Side-chain swaps in a nanobody modelled against mitochondrial protein Mmf2

The target was mitochondrial protein Mmf2 from Agaricomycotina.

Target sequence: MKTILNAPDAVPPLPAFSHATVCNGMVYVSGSIGCDKSYKIVGDIKEQTRASVENLRKVLQAAGSDLEHIVKANVYLTNMNDFPLMSEAYLEYFPGKPPARTCIGVAALPLGASVEIECIAEKP

Starting nanobody, numbered sequentially along the chain: QVQLVESGGGLVQAGGSLRLSCAASGFTGPPGFARWYRQAPGKEREWVAAINRDGDRTYYADSVKGRFTISRDNAKNTVYLQMNSLKPEDTAVYYCNVWDFPGAGTEDRYWGQGTQVTVSA

Structure prediction before any mutation:
Amino acid sequence: MKTILNAPDAVPPLPAFSHATVCNGMVYVSGSIGCDKSYKIVGDIKEQTRASVENLRKVLQAAGSDLEHIVKANVYLTNMNDFPLMSEAYLEYFPGKPPARTCIGVAALPLGASVEIECIAEKP
Amino acid sequence: QVQLVESGGGLVQAGGSLRLSCAASGFTGPPGFARWYRQAPGKEREWVAAINRDGDRTYYADSVKGRFTISRDNAKNTVYLQMNSLKPEDTAVYYCNVWDFPGAGTEDRYWGQGTQVTVSA
């Protein structure tokens, strides 16, 4: 059975999506760009990466999960030259064993963001 | 050309302290995300502590929180692990590990050879 979930403390979802879908013990989380709750892009690539992951954390926690339960992350960059600094900020949230990850370059992201991250997690 | 060399291990009595050093050479600039791991005989290697490139974020395994402190001196390209209130269960070979990201879509991982820490009862 599919459950739709929105986290009250996360960056508000736009009308076209919800924060997460929970189904069969798995949490499927919508992509988060590096912005604040007012959808303002927050500084450089490291700051945007941190903001994106912090928003994913809020959504996961509302679903009864957390970053440690992520099984797959997908990272989208508008400039692959950002990969080194993005990866350093990303690893701050996975200091032990990071989950499976894909990182690709894309033509553009919403609101001119430099990074967007989505994830799938298990519900413990 | 890239090398990580650990030092500072040895024999110490329970309750004592040791400071481990990981000297990094061959990197372009300061070494990246750094970690300490340890491996006791017959056990899997386990993560102990981590520090980011800038040194402003540090992380610890629960088993060492409050007793161990990771730090770095980027002018010397060296990462430290201050180990206080040592227990016999801290006995292990301690390894320095660095993750670095030299370019788009590339990452390198480097390991040192390890330094033995033995904590006697």

All structures and outcomes were computed rather than measured, with each design judged at its predicted interface.

1. The first variant put tyrosine in place of Trp99 and proline in place of Gly105, both in the nanobody's CDR3. Trp99 had rested against target Leu91 and Pro98, and Gly105 had grazed Met80 and Phe83. Next to the template (the best design so far, here the starting nanobody), the variant was predicted to bind worse. It could not be placed reliably on the target. Proline may have restricted a loop that needed glycine's flexibility, although the swaps were not separated.

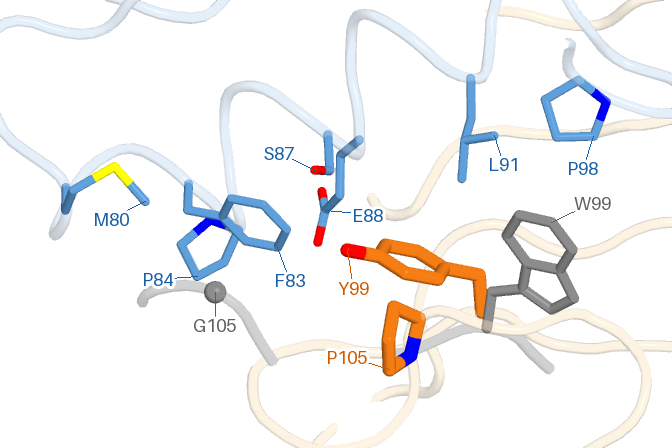
Tyrosine for Trp99 and proline for Gly105 near target Met80, Phe83, Leu91 and Pro98, with old side chains gray, new ones orange and target residues blue. Each close-up shows one of several predicted models, with close polar atoms joined by dashes; the text goes by what most predictions agree on, which may be fewer bonds.

2. Tyrosine went in place of Asn52 in CDR2, and arginine in place of Phe101 in CDR3. Asn52 had hydrogen-bonded to target Glu92, while Phe101 had lain against Pro84, Ser87, Glu88 and Leu91. Against the template, the pair likely lost heavily on binding. No dependable pose emerged. Tyrosine may have been too bulky beside Glu92, and arginine a poor substitute for a flat ring on a helical surface.

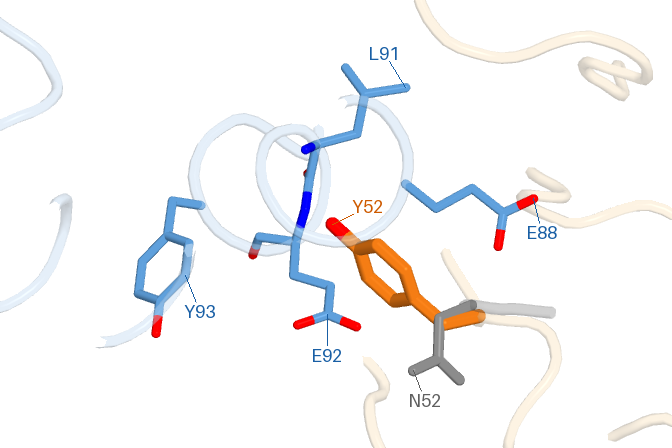
Tyrosine for Asn52, laid onto the template's pose, near target Glu88, Leu91 and Glu92.

3. This variant carried arginine in place of Asn52, the partner of target Glu92, and phenylalanine in place of Tyr59, also in CDR2. Tyr59 had hydrogen-bonded to the Glu92 backbone and leaned on Glu92 and Pro95. According to the prediction, the variant bound far worse than the template. Its position was uncertain. Phenylalanine lacked the bonding hydroxyl, but a second large loss involving position 52 suggested that asparagine's compact amide mattered.

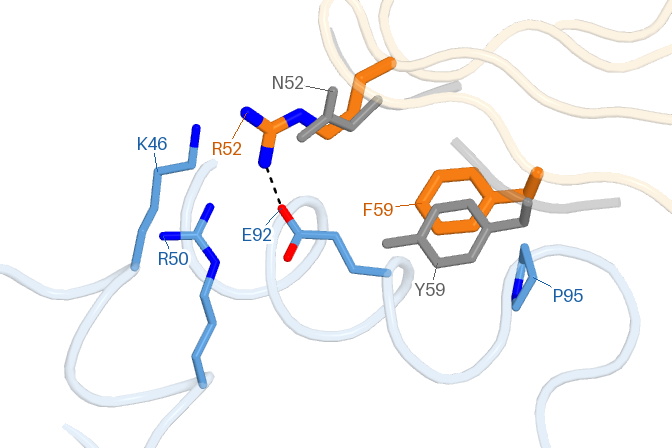
Arginine for Asn52 and phenylalanine for Tyr59 near target Lys46, Arg50, Glu92 and Pro95.

4. Histidine was put in place of Tyr59, beside target Glu92 and Pro95, and tryptophan in place of Phe101, which covered the helix from Pro84 to Leu91. The computed verdict was roughly neutral for binding, and the template stayed. His59 kept the backbone hydrogen bond and the Pro95 contact but no longer packed against Glu92. Trp101 retained the old contacts and reached Phe83, suggesting room for a larger ring.

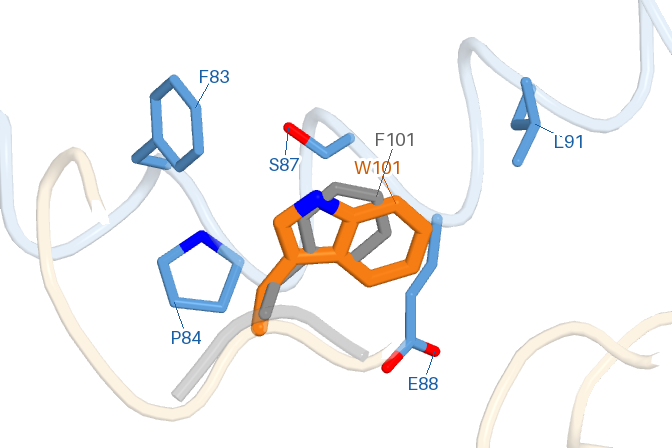
Tryptophan for Phe101 with target Phe83, Pro84, Ser87, Glu88 and Leu91.

5. In CDR3, isoleucine went in place of Gly103 and glutamine in place of Ala104. The glycine had brushed target Phe83 and Pro84, and the alanine had rested on Met80. Under these swaps, the predicted affinity moved downward. The model offered no trustworthy arrangement. Either larger side chain may have crowded the loop where it passed close to the target.

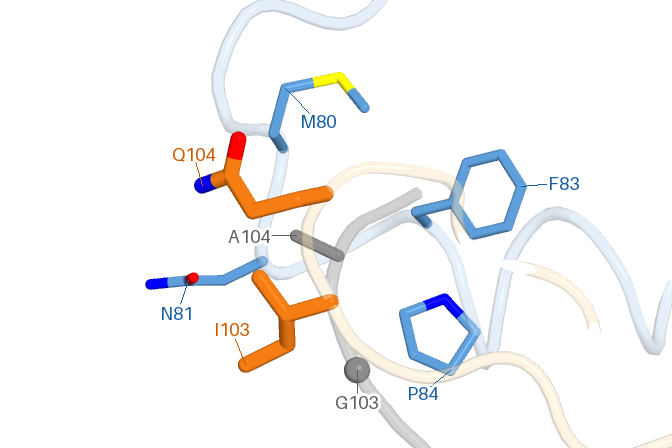
Isoleucine for Gly103 and glutamine for Ala104 near target Met80, Asn81, Phe83 and Pro84.

6. Phenylalanine in place of CDR2 Ala50, which had only skimmed target Pro95, was combined with tryptophan in place of Phe101 on the Pro84 to Leu91 patch. Next to the template, this variant was expected to bind worse. Its pose was unresolved. Since Trp101 had been tolerated in variant 4, the likelier cause was a ring too large for the space near Pro95.

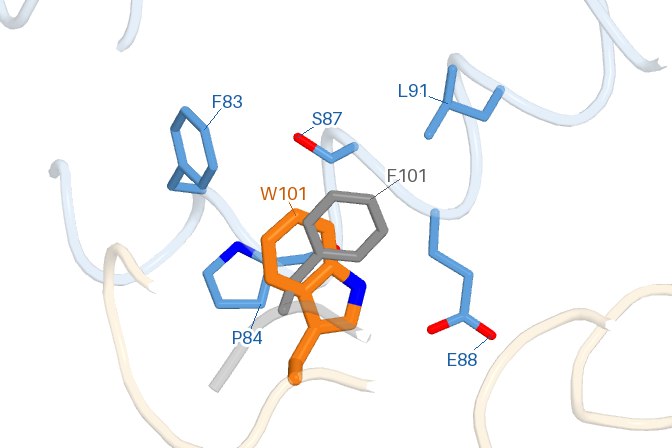
Tryptophan for Phe101 near target Phe83, Pro84, Glu88 and Leu91.

7. Aspartate in place of Asn52, which bonded to target Glu92, accompanied tryptophan in place of Phe101 on the same helical patch. Against the template, the combination likely lost by a wide margin on binding. No convincing complex was obtained. Aspartate matches asparagine in size but cannot normally donate a side-chain hydrogen bond, and its negative charge probably repelled Glu92.

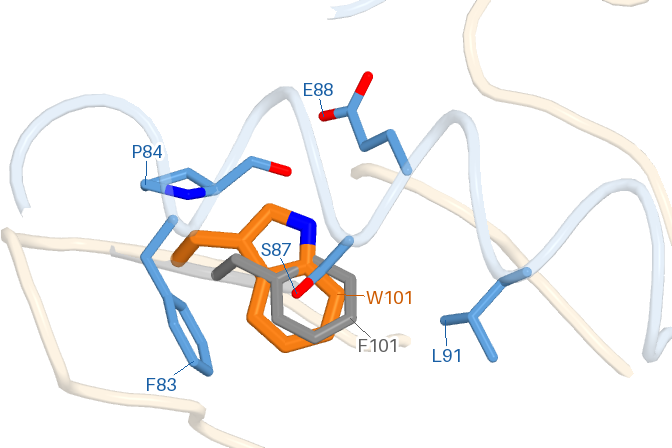
Tryptophan for Phe101 alongside target Pro84, Ser87, Glu88 and Leu91.

8. Two CDR2 swaps placed lysine in place of Arg53 and alanine in place of Tyr59. Arg53 had packed and formed a salt bridge with target Glu88, and Tyr59 had engaged Glu92 and Pro95. According to the prediction, the variant bound much like the template, which was retained. Lys53 hardly reached Glu88, and Ala59 kept only Pro95. Meanwhile, binder Ala50 settled against Pro95, and binder Asp100 no longer sat near the like-charged Glu88. These gains may have offset the lost bonds.

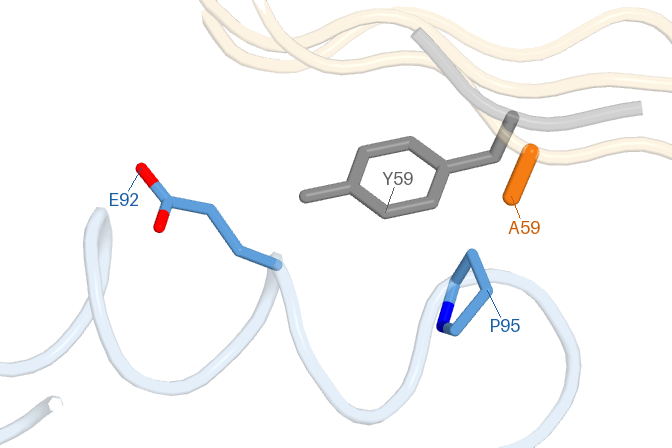
Alanine for Tyr59 with target Glu92 and Pro95.

9. Tyrosine went in place of CDR2 Arg57, and aspartate in place of Tyr59. Both old residues had engaged target Glu92, Arg57 through packing and a salt bridge despite the nearby positive charge of target Arg50. The change was computed to be destabilizing for binding. The nanobody's placement became unreliable. Removing a positive charge and adding a negative one probably suited Glu92 poorly.

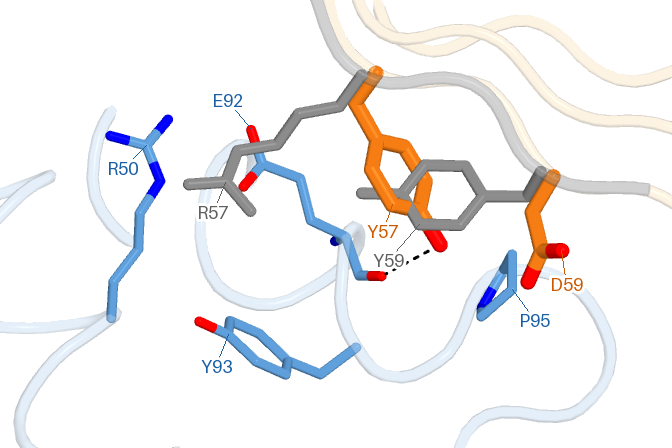
Tyrosine for Arg57 and aspartate for Tyr59 near target Arg50, Glu92, Tyr93 and Pro95.

10. Tryptophan was introduced in place of both Phe33 in CDR1 and Phe101. Phe33 had contacted target Leu91 and Pro95, and Phe101 the stretch from Pro84 to Leu91. Under these swaps, the modelled affinity hardly moved, leaving the template unchanged. Trp33 hydrogen-bonded to the Glu88 backbone and lay against Glu88, Leu91 and Glu92, while Trp101 again reached Phe83. However, position 33 left Pro95 and binder Asn52 lost its bond to Glu92, so gains and losses apparently balanced.

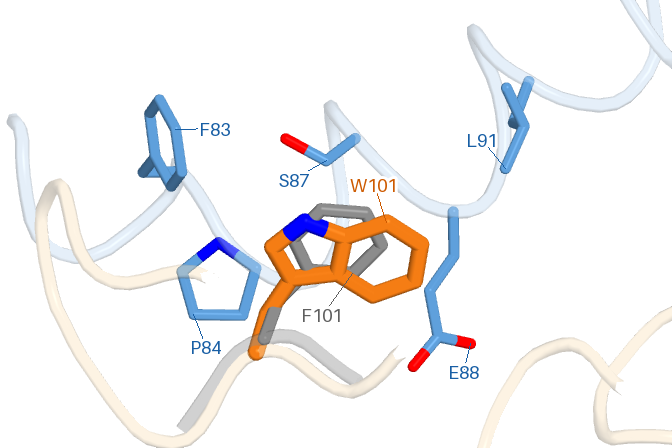
Tryptophan for Phe101 beside target Phe83, Pro84, Ser87, Glu88 and Leu91.

11. This variant had tyrosine in place of Phe33, which touched target Leu91 and Pro95, and arginine in place of Tyr59, which touched Glu92 and Pro95. It was predicted to bind about as well as the template and was not adopted. Tyr33 hydrogen-bonded to the Leu91 backbone and exchanged Pro95 for Glu92. Arg59 preserved the Glu92 backbone bond and the Pro95 contact, while packing against Glu92 passed to binder Asn52. Contacts seemed mostly to have been redistributed.

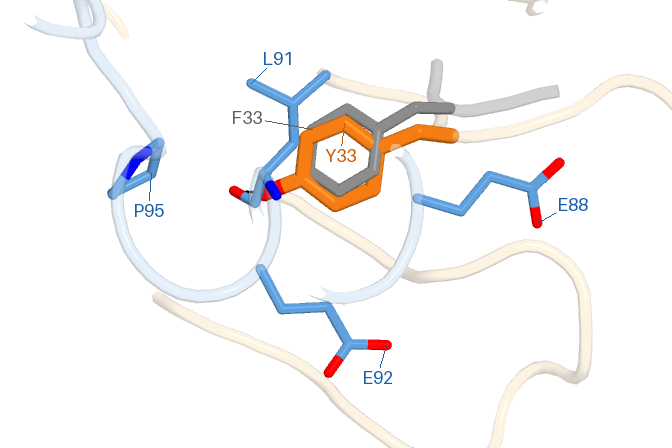
Tyrosine for Phe33 with target Glu88, Leu91, Glu92 and Pro95.

12. Glutamine went in place of CDR1 Arg35, which had hydrogen-bonded to the backbone of target Pro95, and proline in place of Ala104, which had rested on Met80. Against the template, the pair likely won on binding, and both swaps were carried forward. Gln35 and framework Tyr37 now each bonded to the backbone of target Gly96, and Pro104 touched Asn81 as well as Met80. The shorter glutamine may have let the target loop approach, while proline may have steadied CDR3; their contributions were not separable.

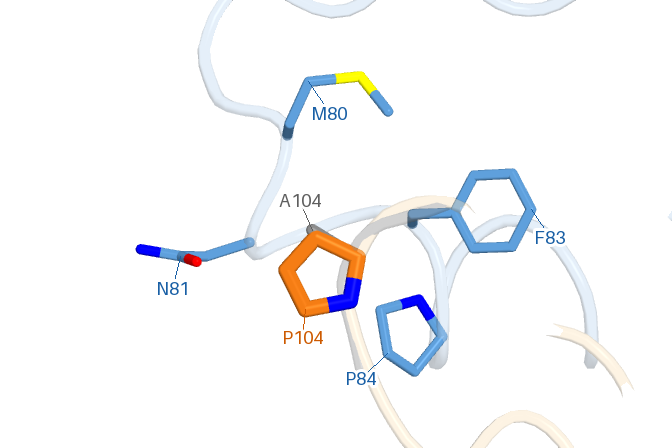
Proline for Ala104 with target Met80, Asn81, Phe83 and Pro84.

13. On the new template, aspartate went in place of Gly103 and valine in place of Gly105. Both glycines had lightly touched target Phe83, with Pro84 and Met80 as their respective other neighbours. According to the prediction, the variant bound far worse than the template. No credible pose was found. The loop may have required backbone angles or close clearances that glycine best allowed.

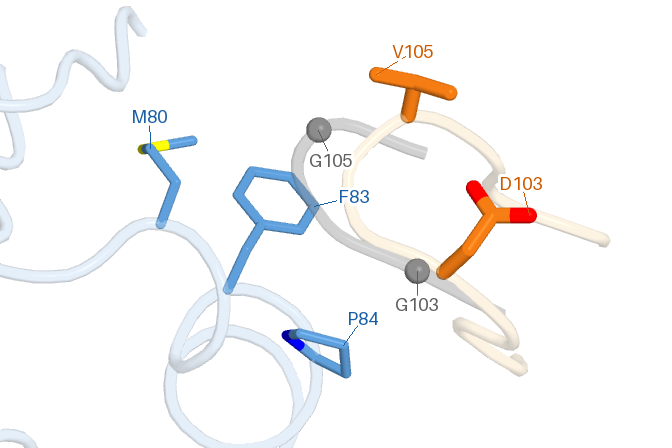
Aspartate for Gly103 and valine for Gly105 near target Met80, Phe83 and Pro84.

14. In CDR2, tyrosine went in place of Asp54 and aspartate in place of Arg57. These had formed salt bridges with target Lys46 and Glu92, respectively, and Arg57 had also lain against Arg50. The computed verdict was strongly destabilizing for binding. The pose was left in doubt. Both bridges were forfeited, and any attraction of Asp57 to Arg50 apparently failed to compensate.

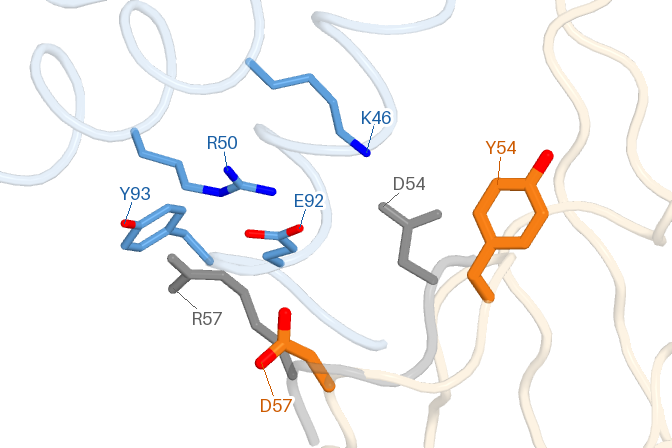
Tyrosine for Asp54 and aspartate for Arg57 near target Lys46, Arg50, Glu92 and Tyr93.

15. Valine was put in place of Pro104, which contacted target Met80 and Asn81, and tyrosine in place of Gly105, which grazed Met80 and Phe83. Under these swaps, the predicted affinity fell. Val104 kept only Met80, and Tyr105 packed against Phe83. The added aromatic contact perhaps did not repay the loss of a loop shape set by proline and glycine.

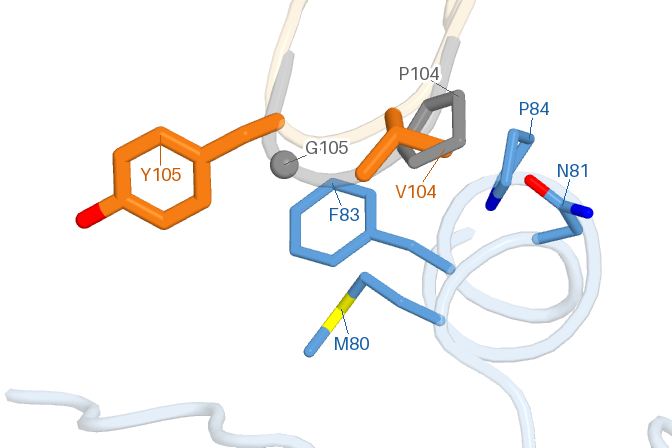
Valine for Pro104 and tyrosine for Gly105 with target Met80, Asn81, Phe83 and Pro84.

16. Arginine in place of Tyr59, the neighbour of target Glu92 and Pro95, was paired with isoleucine in place of CDR3 Thr106, which had just reached Phe83. Next to the template, the variant was predicted to bind better, and it became the template. Arg59 hydrogen-bonded to the backbones of both Glu92 and Tyr93 and kept Pro95. Ile106 remained marginal, but binder Glu107 now lay against Phe83 and formed a salt bridge with target Arg101. Arginine may have suited the exposed carbonyls, and isoleucine may have repositioned CDR3. Since Arg59 had only tied in variant 11, it could not be credited alone.

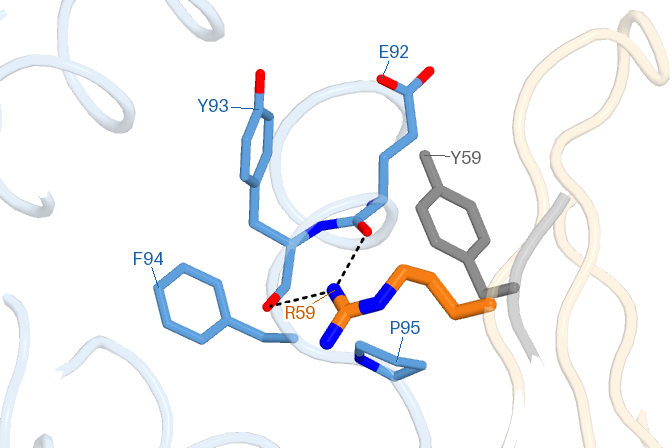
Arginine for Tyr59 with target Glu92, Tyr93, Phe94 and Pro95.

17. In CDR3, isoleucine went in place of Trp99, which touched target Leu91 and Pro98, and glutamine in place of Arg109, which had no consistent contact. Against the template, the pair likely won on binding, and both swaps were kept. Ile99 touched only Leu91, and Gln109 still had no steady partner. The contacts did not explain the gain.

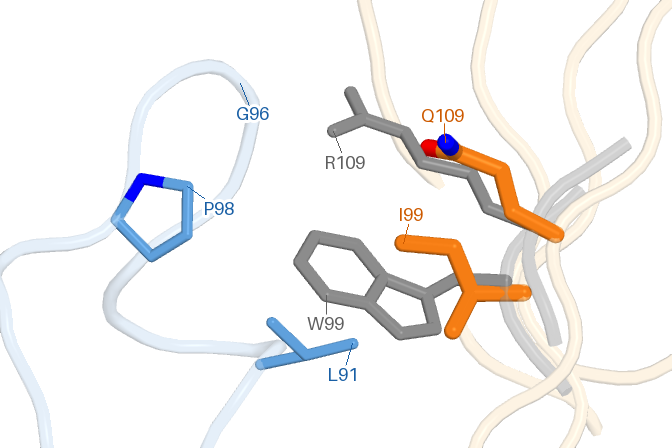
Isoleucine for Trp99 and glutamine for Arg109, with target Leu91, Gly96 and Pro98.

Variant 17 was the best design overall, with a confidently modelled interface and far better predicted binding than the start. It carried Gln35, Arg59, Ile99, Pro104, Ile106 and Gln109.

Final sequence: QVQLVESGGGLVQAGGSLRLSCAASGFTGPPGFAQWYRQAPGKEREWVAAINRDGDRTRYADSVKGRFTISRDNAKNTVYLQMNSLKPEDTAVYYCNVIDFPGPGIEDQYWGQGTQVTVSA

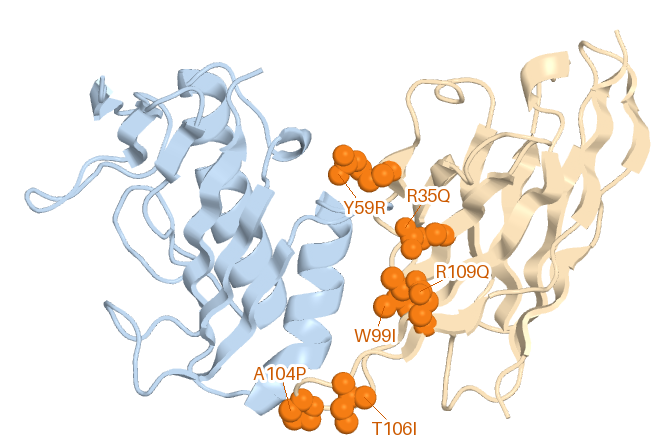
The final complex, with the target pale blue, the nanobody pale orange and the changed side chains as orange spheres.

The predictions favored nonpolar cover for the target's helical face: aromatic rings at binder positions 33 and 101 and isoleucine at 99 around Leu91, with proline at 104 against Met80 and Asn81. Around target Glu92 they favored hydrogen-bond donors and positive charge, namely Asn52, Arg57 and Arg59, although position 59 tolerated smaller residues. Binder Gln35 and Tyr37 bonded to the Gly96 backbone, with framework Trp47 against Pro95 and Gly96. Binder Asp54 and Glu107 complemented target Lys46 and Arg101, while the bridge from binder Arg53 to Glu88 appeared dispensable.

With the caveat that every swap was tested in a pair, the predictions disfavored replacing binder Asn52 or Arg57, adding negative charge near target Glu92, putting bulk at binder position 50, and giving up Gly103 or Gly105 in CDR3.